Client: My target is a MerR family transcriptional regulator from Staphylococcus, and the site spans helices and adjoining loops.

The target sequence is: MRIEEVSKKFDIPKSQIRYYEKIGLLYVPRDLNDYRNFDERSIIDLKMIIDLKSLDIDLSDIKYILELFHKTTNRTCNANSTEYIDKVIQKKE

The starting nanobody is: QVQLVESGGGLVQAGGSLRLSCAASGFIFSRHGMYWYRQAPGKEREWVAAIQSDGDPTEYADSVKGRFTISRDNAKNTVYLQMNSLKPEDTAVYYCYVFKGGNYWGQGTQVTVSA

This is the structural model for those sequences.
């Protein structure tokens, strides 16, 4: 998907998506022509960012959660990931 | 819920200064980056400045670097934009913005810079 399509689908400014890339929170693949080509993983990560921001979770905690999620793909819950996420959610409440 | 209320806009002569404020409520302000955008008549809304939740780093559009300073006071749930050396090209409605799983905009404050 192109950035315009993603921006419309998730109702998020393109400038906000670009900012997440700039700070290393979101990684979007490029095609051979250097255009952004959002894959399934980049869409899942963006959706997770959006959902976590709705819970007032700051960007540094989101970055850590995404890093743990990436390391634990294809596994049942990682104990450190589960514990960290639970702590962040409880801190919000 | 989320409310952003800008103030401090007005009419100023070129070379002058203004300080905008944005009072925030309805969310945990200290956990979110805050942003200023502006929109001139007939133009698209454009990003101006950003500040992270702890006050650092700050970032600016090239057109305002060295002239504008964004700051925040987390104890007062307020973000500021100090605008110096104003030019007629800075004339716009200025919006406070936060992304909290959705887009939240203030109503905007008019800044008019006369020659």
């Amino acid at each position: 998907m192109r950035i315009e399509e993603v921006s419309k689908k998730f109702d998020i400014p393109k400038s906000q998506i670009r900012y997440y890339e700039k700070i290393g929170l979101l990684y979007v693949p490029r095609d051979l022509n250097d255009y952004r080509n959002f894959d399934e993983r980049s869409i899942i990560d963006l959706k997770m960012i959006i959902d976590l921001k709705s819970l007032d979770i700051d960007l540094s905690d989101i970055k850590y959660i995404l890093e743990l999620f990436h390391k634990t793909t294809n596994r049942t819950c990682n104990a450190n990931s589960t514990e960290y996420i639970d702590k962040v959610i409880q801190k919000k409440e | 819920q989320v409310q952003l209320v800008e103030s401090g806009g007005g009419l100023v002569q070129a070379g002058g200064s203004l300080r905008l404020s944005c009072a925030a409520s309805g969310f945990i302000f200290s956990r979110h980056g805050m942003y200023w955008y502006r929109q001139a008549p007939g133009k698209e809304r454009e990003w101006v400045a950003a500040i992270q939740s702890d006050g650092d780093p700050t970032e600016y559009a090239d057109s305002v670097k060295g002239r504008f300073t964004i700051s925040r006071d987390n104890a007062k749930n307020t973000v500021y934009l100090q605008m110096n050396s104003l030019k007629p090209e800075d004339t716009a409605v200025y919006y406070c913005y936060v992304f909290k799983g959705g887009n939240y905009w203030g109503q905007g404050t008019q800044v008019t810079v006369s020659a």

Consultant: Structures and binding effects here are computed judgments of a modelled interface, not measurements. Numbering runs sequentially along each chain, without an antibody scheme. Each step mutates the baseline, meaning the best binder so far.

Client: Does the variant with F to L at position 99 and N to L at position 103 bind less well than the start?

Consultant: Yes, less well, by prediction. In the binder's CDR3, F99 rests against target I12, I50 and K53, while N103 hydrogen-bonds to the backbone of target D11. The variant has no reliable pose. Leucine lacks both the ring and the polar group, so either loss could matter.

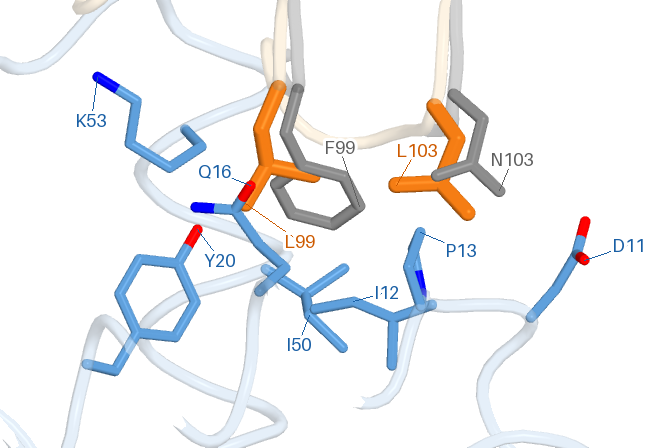
F to L at position 99 and N to L at position 103, overlaid on the earlier pose near target D11, I12, I50 and K53, with old side chains gray, new ones orange and target residues blue. The close-ups each come from a single predicted structure, whose polar contacts are dashed; the discussion ignores those that don't recur across predictions.

Client: Is binding impaired by K to D at position 100?

Consultant: Yes, predicted binding is impaired. Binder K100 forms a salt bridge with target D56 and a hydrogen bond to the backbone of target S54. The new arrangement is uncertain, but aspartate plausibly turns attraction to D56 into repulsion.

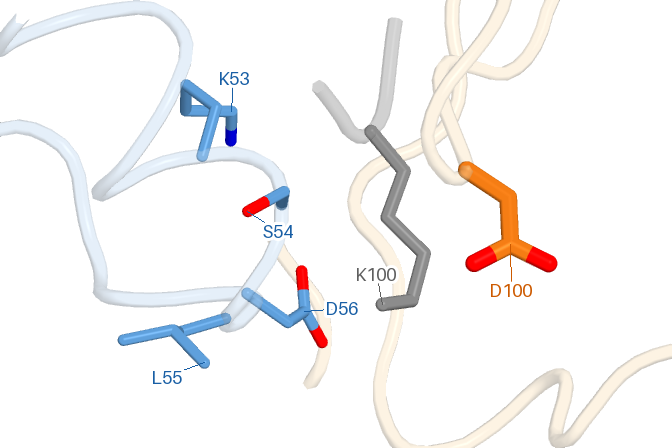
K to D at position 100, beside target S54 and D56.

Client: Better, worse or a tie: E to K at position 59 with F to Y at position 99?

Consultant: Worse, as modelled. E59, in CDR2, touches target Y19 and pairs with target K22, so reversing its charge may be costly. With no dependable pose, and a hydroxyl added at 99 too, neither mutation can be singled out.

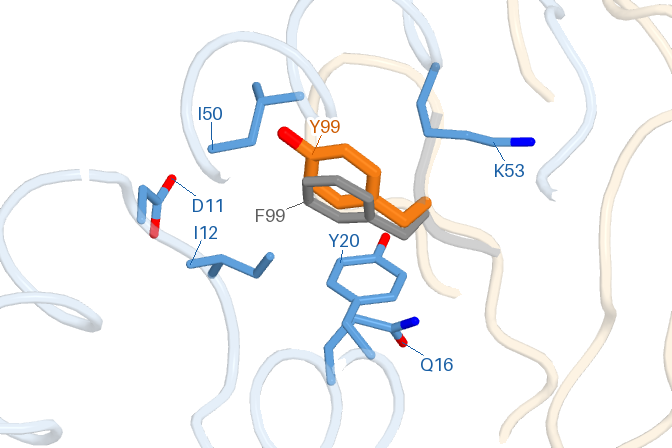
F to Y at position 99, overlaid on the earlier pose near target I12, I50 and K53.

Client: What do Y to F at position 97 and K to F at position 100 do to the strength of the complex?

Consultant: They are predicted to weaken it. Binder Y97 lies against target P13, as phenylalanine presumably could. Giving up the salt bridge from position 100 to target D56 seems the likelier cost, though the variant cannot be placed confidently.

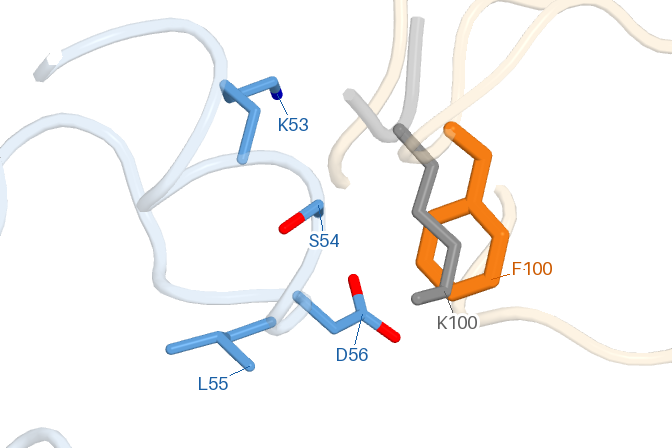
K to F at position 100, beside target S54 and D56.

Client: Do E to H at position 59 and G to A at position 101 strengthen the binder's hold?

Consultant: No, the computed hold gets weaker, and the pose is unresolved. Histidine removes the negative partner of target K22. Binder G101 only grazes target I50, K53 and S54, but an added methyl might crowd them or bend CDR3.

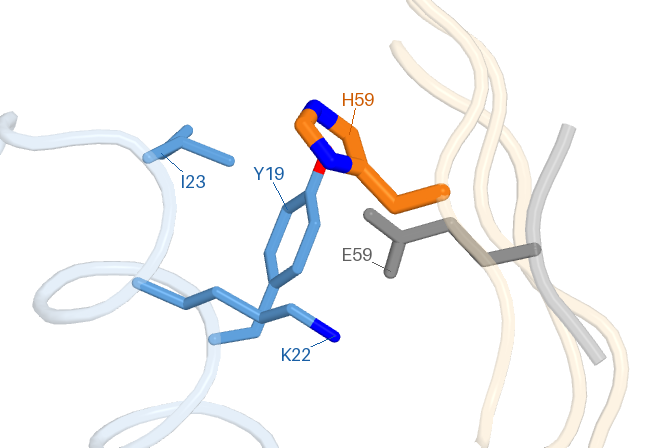
E to H at position 59, beside target Y19 and K22.

Client: With R to Y at position 31 and G to R at position 101, does it bind less well than the baseline?

Consultant: Yes, it is expected to bind less well. R31, in CDR1, contacts target D56 and hydrogen-bonds through its own backbone to target K53. No trustworthy pose emerges. Lost charge at 31 or new bulk at 101 could be responsible.

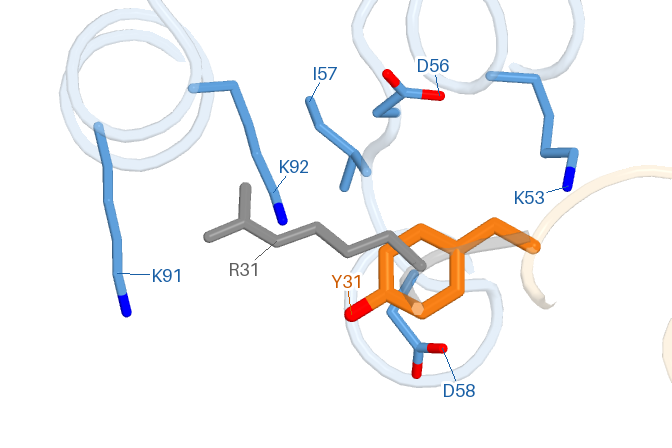
R to Y at position 31, near target K53, D56 and D58.

Client: Is binding impaired by A to I at position 50?

Consultant: Not at all; predicted binding is greatly enhanced, and this becomes the baseline. The CDR2 alanine has no consistent target contact, and isoleucine only brushes target S15 and Q16, but the pose shifts. Binder Y35 gains contact with target P13, and binder R31 reaches target D58 and hydrogen-bonds to the D56 backbone. Binder R31 and H32 stop packing against D56, and binder Y37 loses its hydrogen bond to target S15. The larger side chain probably helps indirectly, by reseating the nanobody.

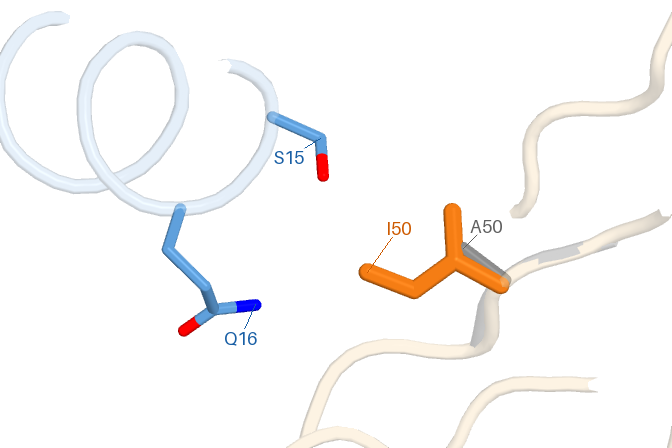
A to I at position 50 near target S15 and Q16, with the old binder overlaid on the new pose.

Client: How would you tag K to R at position 100: better, worse or tie?

Consultant: A predicted tie, so lysine stays. Arginine makes the same contacts with target S54 and D56, suggesting that either positive side chain serves. Elsewhere, the backbone of binder I28 gains a hydrogen bond to D56, while binder H32 loses one to target K53 and binder F99 leaves target Q16.

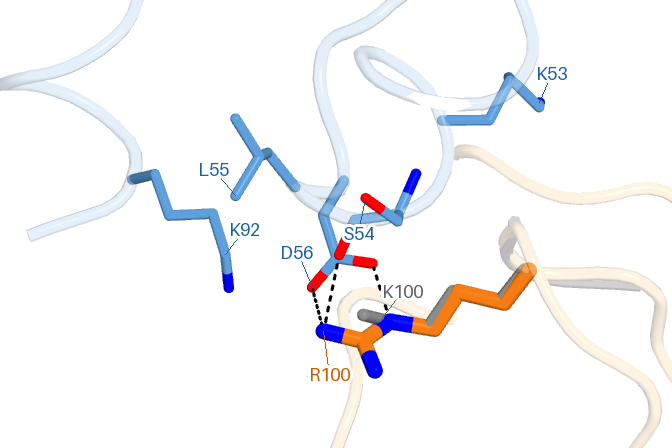
K to R at position 100, beside target S54 and D56.

Client: What happens to the complex with F to Y at position 99 and N to E at position 103?

Consultant: It strengthens in the prediction, and both mutations carry forward. Y99 keeps the ring against target I12, P13 and I50 and adds a hydrogen bond to the backbone of target F10. E103 gives up the hydrogen bonds to target D11 and sits against it, like charge beside like. Binder K100 also stops packing against target D56. Chemistry points to the tyrosine hydroxyl as the benefit, but nothing isolates it.

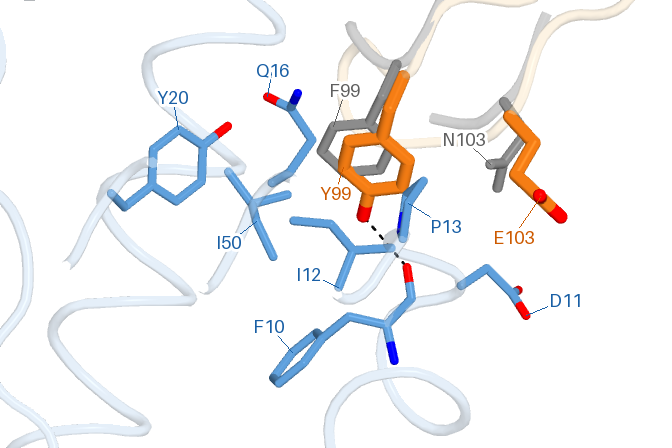
F to Y at position 99 and N to E at position 103, near target F10, D11, I12 and P13.

Client: Do Y to D at position 35 and Y to W at position 99 tighten the grip?

Consultant: No, modelled binding gets weaker. Binder Y35 leans on target P13 and Q16 and hydrogen-bonds to S15 and Q16, whereas aspartate makes no lasting contact. W99 still packs broadly, bonding to the backbone of target D11 instead of F10. That makes position 35 the likelier culprit.

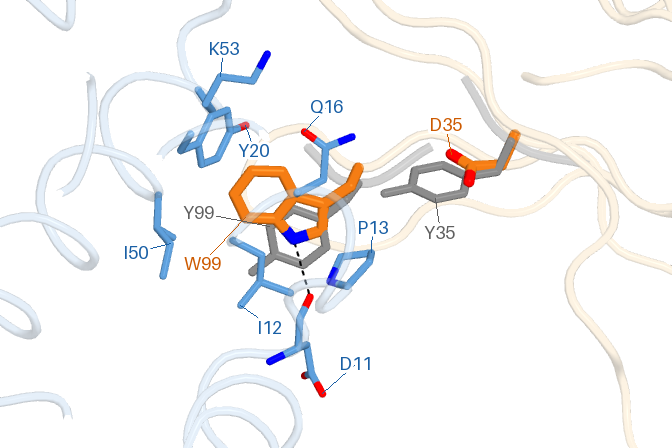
Y to W at position 99 and Y to D at position 35, near target D11, P13 and Q16.

Client: Does the variant with S to L at position 53 and Y to L at position 99 bind less well?

Consultant: Yes, far less well by prediction, with no credible pose. Binder S53 only skims target Y19 and L59, and leucine might not fit there. At 99, leucine supplies neither an aromatic ring nor a hydroxyl for the backbone of target F10.

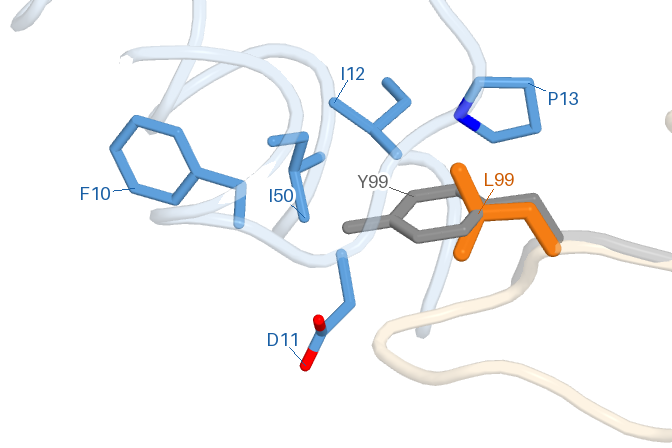
Y to L at position 99, overlaid on the earlier pose near target F10, I12 and I50.

Client: Is binding impaired by R to F at position 31 plus Y to K at position 35?

Consultant: Yes, the computed impairment is large, and the placement uncertain. Phenylalanine cannot reproduce the hydrogen bond from the R31 side chain to the backbone of target D56. Flexible, charged lysine probably replaces the Y35 ring poorly against target P13 and Q16. Their effects cannot be separated.

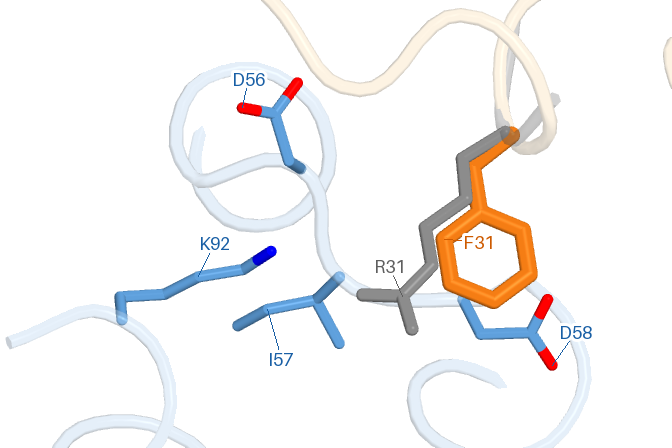
R to F at position 31, overlaid on the earlier pose near target D56, D58 and K92.

Client: Better, worse or tie for R to L at position 31 with K to R at position 100?

Consultant: Better, as predicted, and both join the baseline. L31 keeps its backbone bond to target K53 and nestles against target D56 and D58. It gives up a hydrogen bond to the D56 backbone but removes a positive charge near target K92. R100 makes a salt bridge to D56 that lysine lacks in the preceding baseline. Arginine's earlier tie hints that leucine contributes, although that comparison involves a different baseline.

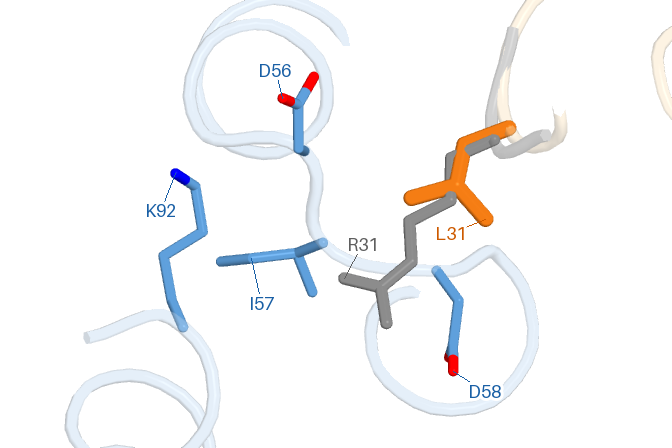
R to L at position 31, near target D56, D58 and K92.

Client: What does R to P at position 100 do to the strength of the complex?

Consultant: It is predicted to weaken it sharply. Binder R100 engages target D56 and the S54 backbone. Proline has no charge or hydrogen-bond donor and may also distort CDR3, though there is no reliable pose to show that.

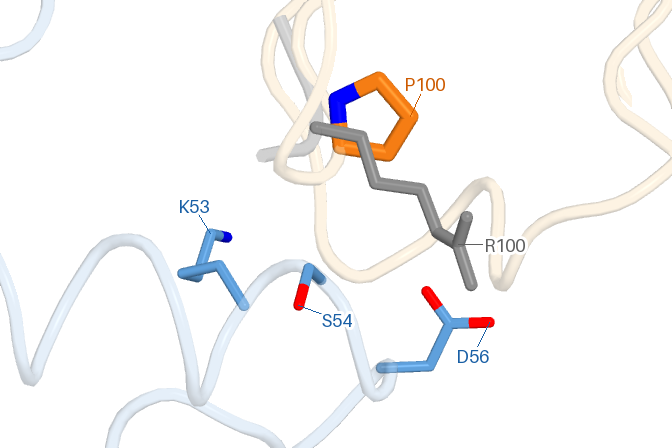
R to P at position 100, overlaid on the earlier pose near target S54 and D56.

Client: Do S to T at position 53 and G to Q at position 101 strengthen the hold?

Consultant: No, expected binding gets much weaker, and the pose is unclear. Binder S53 scarcely meets target Y19, and binder G101 scarcely meets target I50 and S54, so lost contacts explain little. The loop may need glycine's small size or flexibility, but threonine could share the blame.

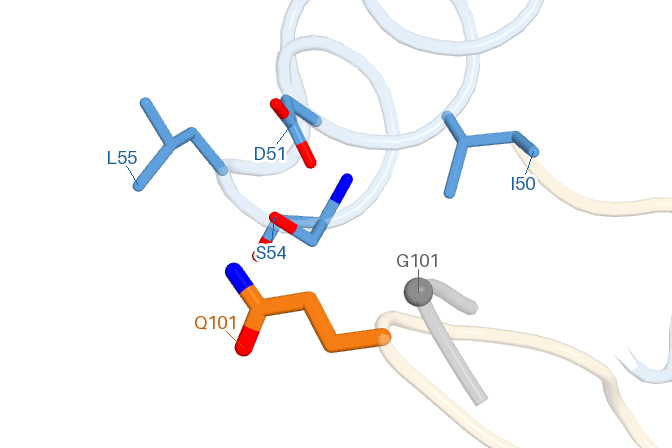
G to Q at position 101, overlaid on the earlier pose near target I50 and S54.

Client: Does the variant with Y to H at position 35 bind less well than the baseline?

Consultant: Yes, far less well in the prediction. Histidine still touches target P13 and Q16 and hydrogen-bonds to Q16. The bond to target S15 disappears, while binder I50 now presses against that serine. Tyrosine's longer reach may matter, but these modest contact changes do not fully explain so large a drop.

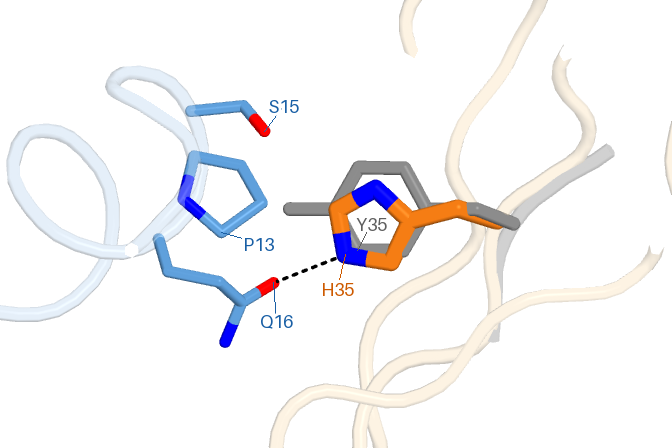
Y to H at position 35, beside target P13, S15 and Q16.

Client: Which design comes out best overall?

Consultant: The one combining R to L at position 31, A to I at position 50, F to Y at position 99, K to R at position 100 and N to E at position 103. It is predicted to bind far better than the start, with moderate confidence in its interface.

Its sequence is: QVQLVESGGGLVQAGGSLRLSCAASGFIFSLHGMYWYRQAPGKEREWVAIIQSDGDPTEYADSVKGRFTISRDNAKNTVYLQMNSLKPEDTAVYYCYVYRGGEYWGQGTQVTVSA

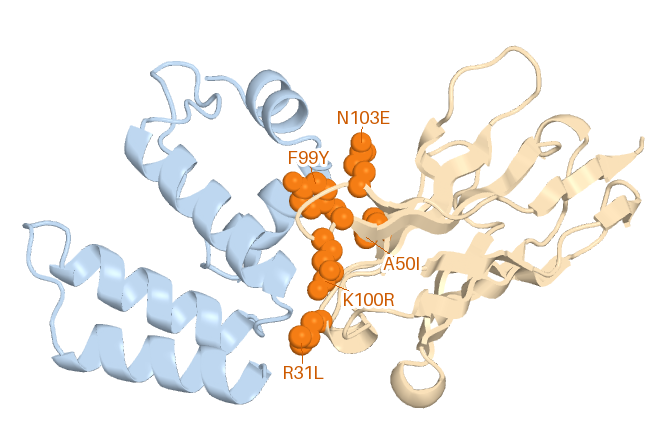
The whole final complex, with the target pale blue, the binder pale orange and side chains that differ from the start as orange spheres.

Client: What does this target want from a binder?

Consultant: The predictions favor tyrosines around target P13: binder Y97 for packing, Y35 for packing plus hydrogen bonds to target S15 and Q16, and Y99 to cover target I12 and I50 while reaching the F10 backbone. Around target K53 to D58, they favor a positive side chain at binder position 100, supported by binder I28, L31 and H32. Binder Q52 and P57 cover target Y19. Isoleucine at binder position 50 gives the only gain traceable to a single mutation, despite little direct contact, whereas E103 may simply be a passenger.

They disfavor acidic residues or proline at binder position 100, and replacing Y35. Leucine at 99, losing E59 and enlarging G101 also look unwise, although each appears only alongside another mutation.